Fitting a nanobody to a bacterial MmcQ/YjbR protein

How does a binder cover an oily surface that has charged groups set into it? Burying hydrocarbon pays, but burying a charge without a partner costs. That is the problem on this MmcQ/YjbR family DNA-binding protein from Thalassotalea euphylliae, where strands bearing aromatics and leucines adjoin loops carrying glutamate, arginine and methionine. All structures and binding effects here come from computer prediction, not from experiments.

The target sequence: MISFAQQDKPMSDKTMDVSQTMTAKEYQQQGWKTGKVHYLNFEGGFYGIVTDQNEKLLPMNLPKAYRIEGTVLALKGEFMTDMLTTQQWGKLFKINDYKVLELGAESNTH

The starting nanobody: EVQLVESGGGVVQPGGSLRLSCVASRIISGLLMTAWYRQTPGNQRDWLATIIGGDWTTYADSVKGRFTVSRDNAKNTVYLQMNSLRPEDTALYYCRDILRGYWGQGTLVTVSS

Predicted complex (target, then binder):
């Protein structure tokens, strides 16, 4: 059972140490957006995502565990278009699915 | 252009509570990223709290634990619940639509014995 192969990575949270961990490029080839979380020091602070294609996303529902500068995610979701916004830093984005490719180095600061 | 209307201000004794409301004057836009500010005469507006979506909230240290921001999506309304009020909380209170930059007209809160 070896070799092949294996599997998996069963930790308490979603982890990436099983054999089928994909790279950002592989996720992009499957239609995922990939990008990095950034802290924005504006209006009391919040976290945005800059994709590898330079799209700036303001995620409405980024889980608190991943609100850490430098976290790398693969994402599926949709823009909340048509919201009379005046183009601040980025566009509102609803995350429908995500994978954590790398957790940021900052500890628990926000 | 959307206008925001604050309400719920009034006079209250120290230790009391008030709940402020912020509603958009047109129903087309939701209040997805809303902040509360307050201002005393001669000073800049001070940020108090922000709500993003339904449950992403942040607070200034001066009000954390006493003020709570929340949203009722069915009414397109954001609330600021203010507890344990102190005389230094006396101010004109504003809500702001963060992404569009709109401000309301303000609602006055006076905390005095």

Numbering runs straight along each chain, with no antibody scheme. Each mutant is built on and compared with the reference, the best design up to that point.

1. W56T, in CDR2, is predicted to be harmful. The binder's Trp56 lies against target Phe46, Tyr47, Leu62 and Arg67, and with threonine the model finds no reliable binding arrangement. A short side chain probably cannot cover what the broad indole ring does.

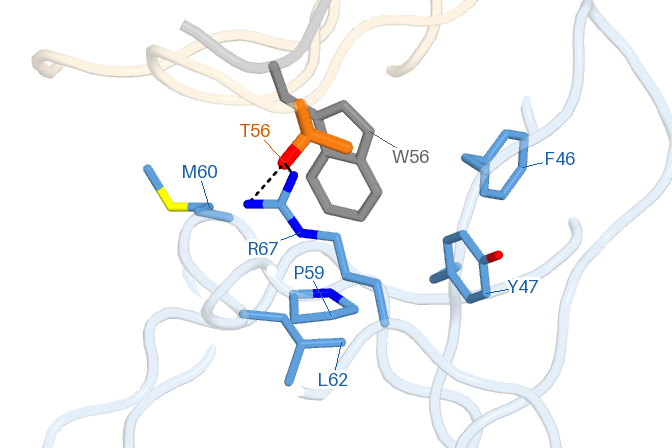
W56T near target Phe46, Tyr47, Leu62 and Arg67, with the old side chain gray, the new one orange and target residues blue. Dashes in these pictures mark polar contacts in a single prediction; the discussion ignores those that don't recur across predictions.

2. R100V, in CDR3, is expected to enhance affinity. Arginine only grazes target Met83, Leu84 and Thr86, whereas Val100 hydrogen-bonds to Thr86 through its backbone. Binder Met33 and Ile52 gain target Leu58 and Met60 respectively, while binder Leu32 leaves Met83. Shedding a long, poorly engaged charge may let the nanobody settle closer. This becomes the reference.

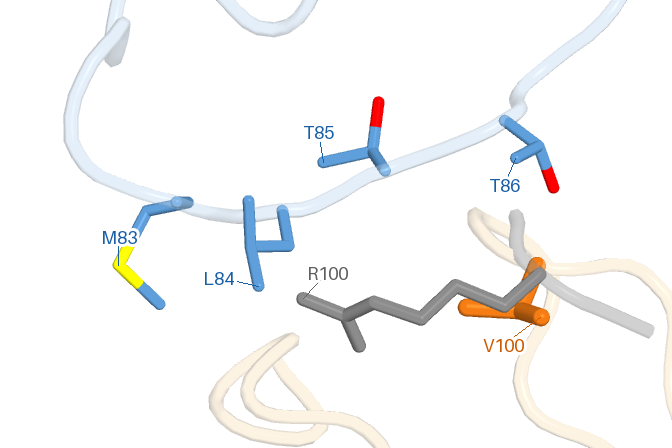
R100V beside target Met83, Leu84 and Thr86.

3. I52M/W56T/I98V is computed to be strongly unfavorable. In the reference, binder Ile52 and Trp56 share target Phe46 and Met60, and Ile98 in CDR3 touches target Glu43. The mutant cannot be placed with confidence. Losing tryptophan is a suspect, but the three effects cannot be separated.

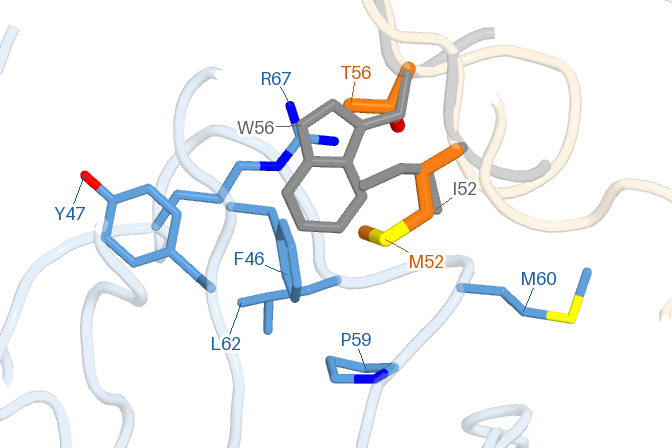
W56T and I52M, overlaid on the reference pose, near target Phe46, Tyr47 and Met60.

4. L32Y, in CDR1, is predicted to be damaging. The binder's Leu32 makes a hydrophobic contact with target Leu92, and the tyrosine version has no dependable docked structure. A rigid ring with a polar tip may suit this spot poorly.

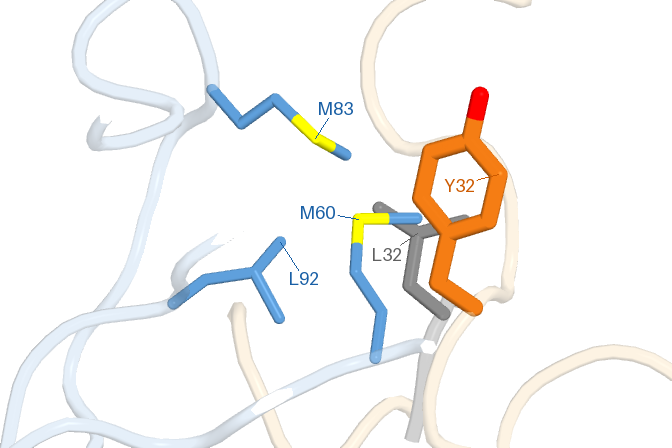
L32Y among target Met60, Met83 and Leu92.

5. I98V on its own is computed to be favorable. Valine, one carbon smaller, keeps the contact with target Glu43 and adds Phe42, although binder Met33 loses target Leu92. Less bulk plausibly fits this target loop better. The reference now carries I98V/R100V.

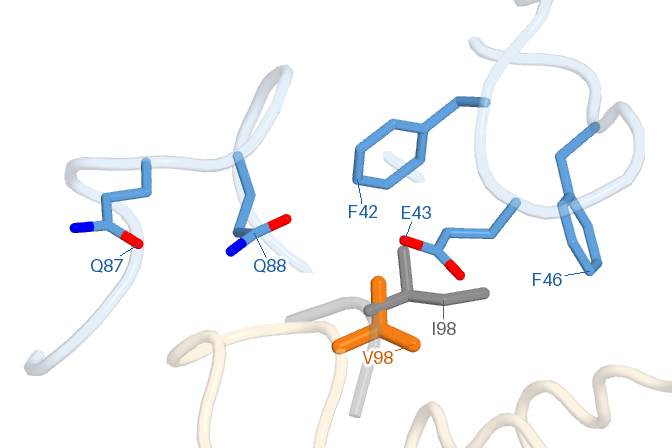
I98V beside target Phe42 and Glu43.

6. L32Y/G53V/G54D is expected to reduce affinity sharply. Beforehand, binder Leu32 meets target Leu92, while in CDR2 Gly53 brushes target Met60 and Gly54 has no stable partner. Afterward, no trustworthy complex emerges. Replacing glycines can strain a loop, but L32Y is already unfavorable alone, so their share is unknown.

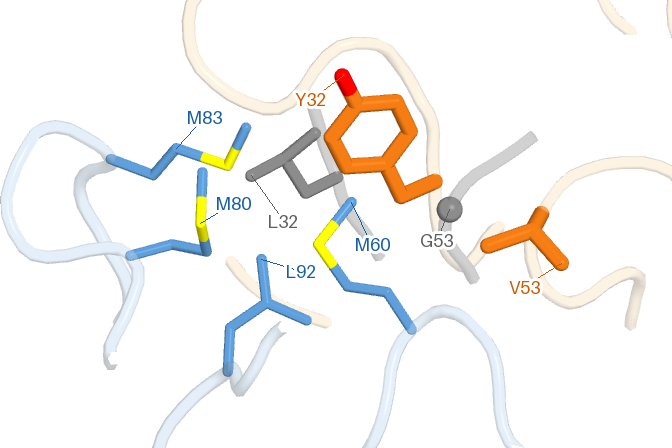
L32Y and G53V near target Met60, Met83 and Leu92.

7. W56T, tried on the updated reference, is predicted to be harmful. This time there is a structure to read: threonine hydrogen-bonds to the backbone of target Met60 and keeps Arg67, but gives up Phe46, Tyr47, Pro59 and Leu62. The polar bond apparently cannot repay that much lost nonpolar contact.

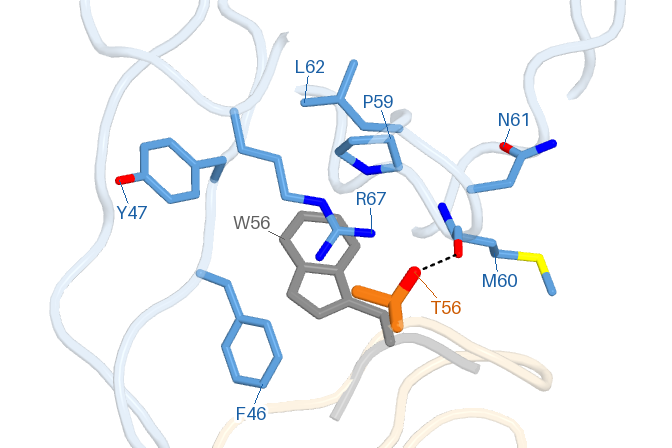
W56T near target Phe46, Tyr47, Met60 and Arg67.

8. V98A is predicted to be advantageous. Alanine lets go of target Phe42, holds Glu43 and forms a backbone hydrogen bond to Gln88. Binder Arg96 and the backbone of Leu99 also bond to Gln88, and Arg96 gains contact with Glu43. The smaller side chain seems to let CDR3 approach these partners. Ala98 enters the reference.

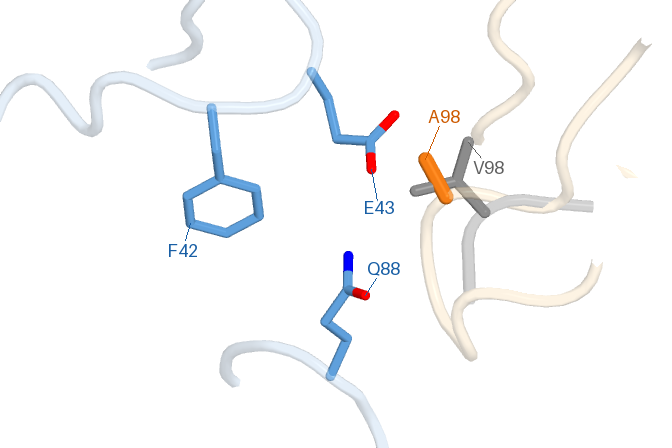
V98A with target Phe42, Glu43 and Gln88.

9. L32P/W56N/R96K is computed to be highly unfavorable. It alters three working contacts: binder Leu32 with target Leu92, Trp56 with the target's Tyr47 patch, and Arg96 in CDR3, which salt-bridges target Glu43 and hydrogen-bonds Gln88. The resulting placement is uncertain. Lysine keeps the charge but not arginine's forked bonding group, though no single swap can be blamed.

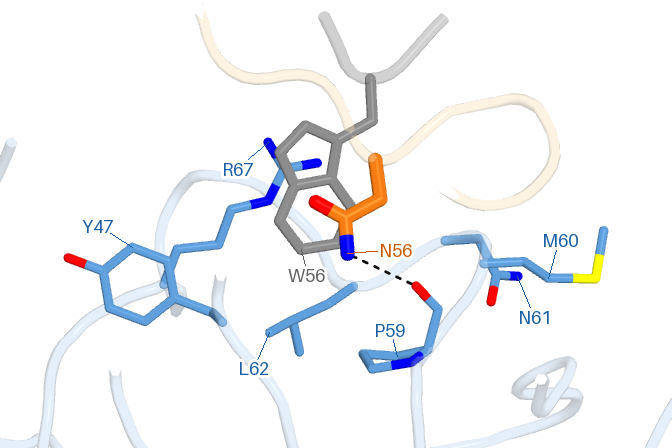
W56N near target Tyr47, Leu62 and Arg67.

10. W56Y is expected to reduce affinity. Tyrosine keeps target Arg67 and hydrogen-bonds to the Tyr47 backbone, but loses tryptophan's nonpolar contacts with Tyr47 and Leu62. Binder Arg96 and Ala98 also lose their bonds to target Gln88. Being aromatic seems insufficient, and the indole's size probably matters.

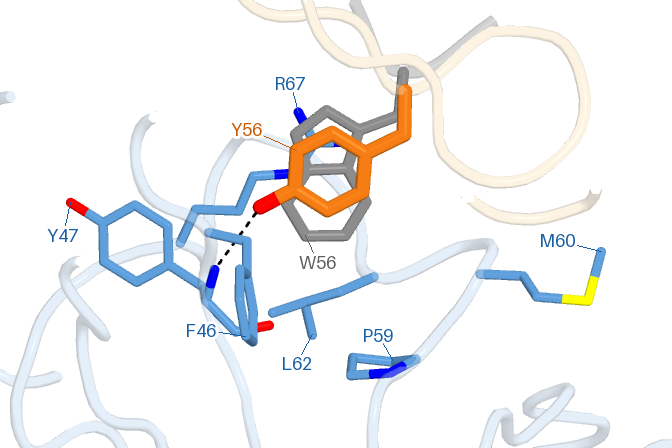
W56Y beside target Tyr47, Leu62 and Arg67.

11. T58N, in CDR2, is predicted to be damaging. Threonine only skims target Gly45, and asparagine hydrogen-bonds to that glycine's backbone. However, binder Arg96 and Leu99 lose their bonds to target Gln88, and Arg96 loses some contact with Glu43. The local gain may shift the binder at CDR3's expense.

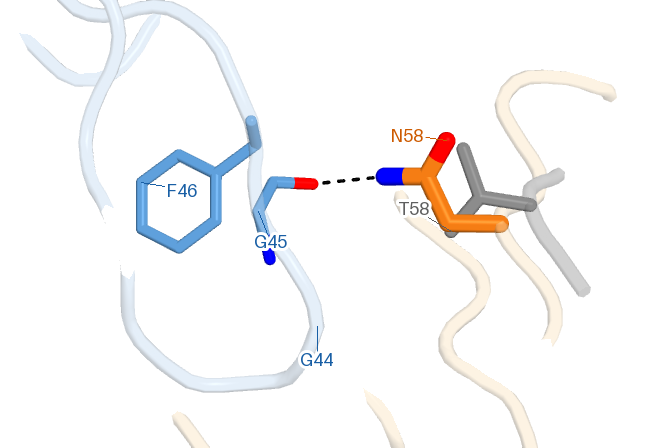
T58N next to target Gly44, Gly45 and Phe46.

12. I52L/G54D/A98V is predicted to be helpful. Where isoleucine touched target Met60, binder Leu52 also reaches Phe46 and Leu58, while Asp54, like glycine, has no lasting partner. Val98 keeps target Glu43 but drops the Gln88 bond, as does Arg96. Binder Thr50 gains Phe46 and a hydrogen bond to Glu43, while framework Trp47 loses its bond to the Glu43 backbone. Leucine's wider reach is an attractive explanation, but it is not isolated. All three swaps carry forward.

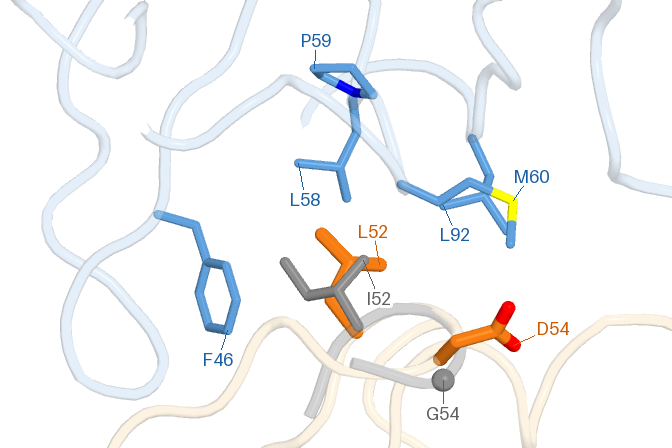
I52L and G54D near target Phe46, Leu58 and Met60.

13. L99P, in CDR3, is computed to be unfavorable. Leucine lightly touches target Thr81, Thr85 and Leu92, and proline is just as loosely engaged with Thr86, Gln87, Gln88 and Leu92. Binder Thr50 loses its hydrogen bond to target Glu43, perhaps because proline's constrained backbone shifts the fit.

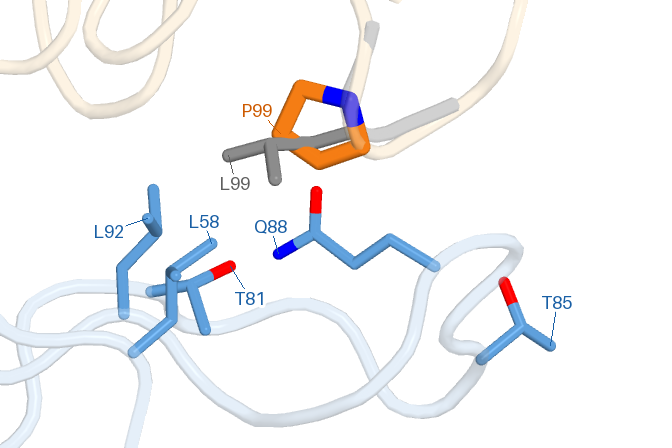
L99P near target Thr81, Thr85, Gln88 and Leu92.

14. R26S, in CDR1, is predicted to be harmless, with no clear gain. Neither arginine nor serine makes sustained contact with the target, which fits a position outside the interface. The reference keeps Arg26.

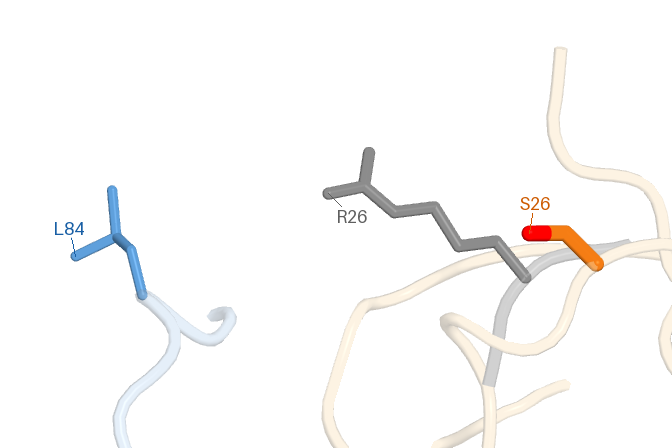
R26S with target Leu84.

15. L52F is expected to reduce affinity greatly. The binder's Leu52 nestles among target Phe46, Leu58 and Met60, while phenylalanine leaves the model without a convincing complex. Both are hydrophobic, so the likely problem is the ring's size and rigidity.

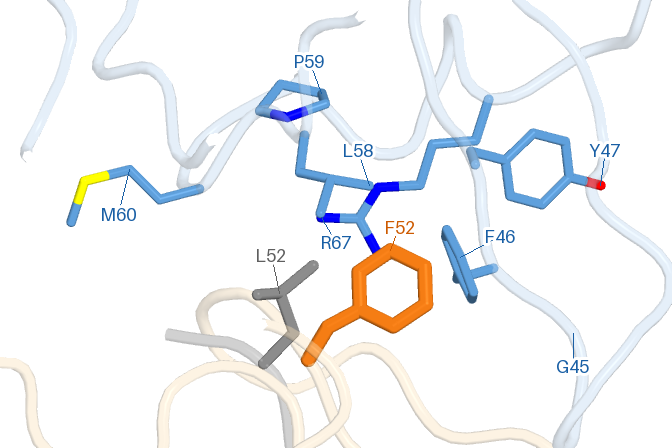
L52F among target Phe46, Leu58 and Met60.

16. W56S is predicted to be severely damaging. Tryptophan spans target Phe46, Tyr47, Leu62 and Arg67, and the serine mutant has no reliable docking. Small and polar, serine presumably leaves this patch uncovered.

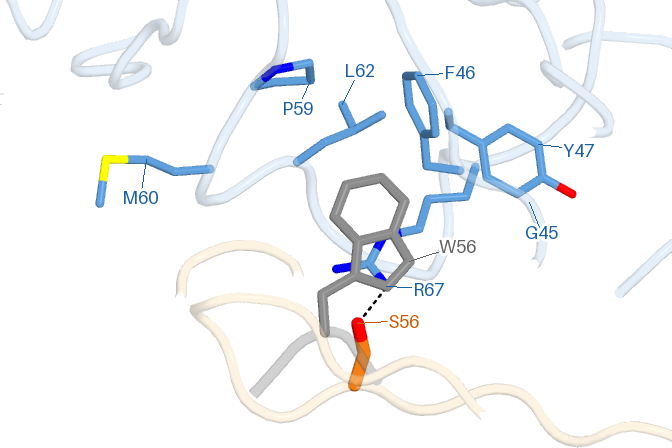
W56S near target Phe46, Tyr47, Leu62 and Arg67.

17. S29P/T58H/V100I is computed to be very unfavorable. In CDR1, Pro29 meets target Met83 where serine had no partner, and Ile100 grazes target Thr86 where valine was by now free. Binder Thr58 had bonded to the target's Glu43 backbone and touched Gly44 and Phe46; histidine trades these for Gly45. Binder Met33 and Thr50 lose Glu43 too. That loosened grip may explain the result, whichever swap causes it.

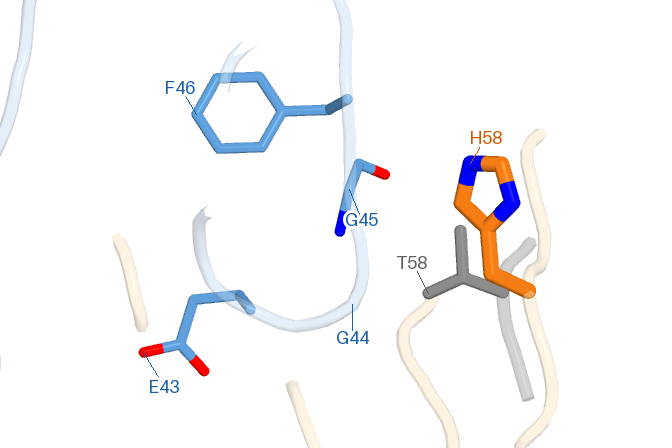
T58H beside target Glu43, Gly44, Gly45 and Phe46.

18. S29F is predicted to be markedly harmful. Unlike serine, phenylalanine reaches target Met83, and binder Leu99 gains target Leu92. Yet binder Met33 loses contact with target Glu43, and Thr50 its hydrogen bond there. New contact at the edge may pull the nanobody away from more valuable partners.

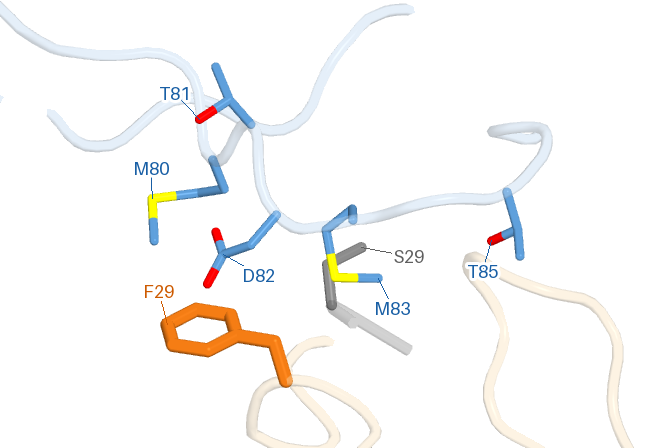
S29F near target Met80, Thr81 and Met83.

The best design overall is mutant 12, which differs from the start by I52L/G54D/I98V/R100V. It is predicted to bind far better, with a confidently modelled interface.

Its sequence: EVQLVESGGGVVQPGGSLRLSCVASRIISGLLMTAWYRQTPGNQRDWLATILGDDWTTYADSVKGRFTVSRDNAKNTVYLQMNSLRPEDTALYYCRDVLVGYWGQGTLVTVSS

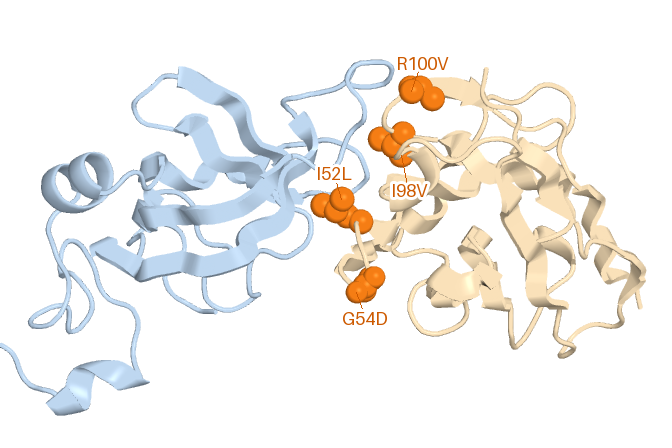
The final complex, with the target pale blue, the binder pale orange and side chains that differ from the start as orange spheres.

The predictions favor a binder that covers the target's hydrophobic strands while giving its Glu43 polar partners. For the first job, they call for tryptophan at binder position 56, across target Phe46, Tyr47, Leu62 and Arg67. Medium-sized nonpolar side chains fill in nearby: binder Leu52 against target Phe46, Leu58 and Met60, Leu32 against Leu92, and Met33 against Phe42, Glu43 and Phe46. For the second, binder Arg96 supplies a salt bridge and Thr50 and Thr58 supply hydrogen bonds, with Trp47 resting alongside. Valine or alanine suits binder position 98, and valine is preferred to arginine at 100.

The predictions disfavor smaller side chains at binder position 56, aromatic rings at 29, 32 or 52, asparagine at 58 and proline at 99. A new hydrogen bond or peripheral contact is not enough when it costs the tryptophan's coverage or loosens the hold on target Glu43.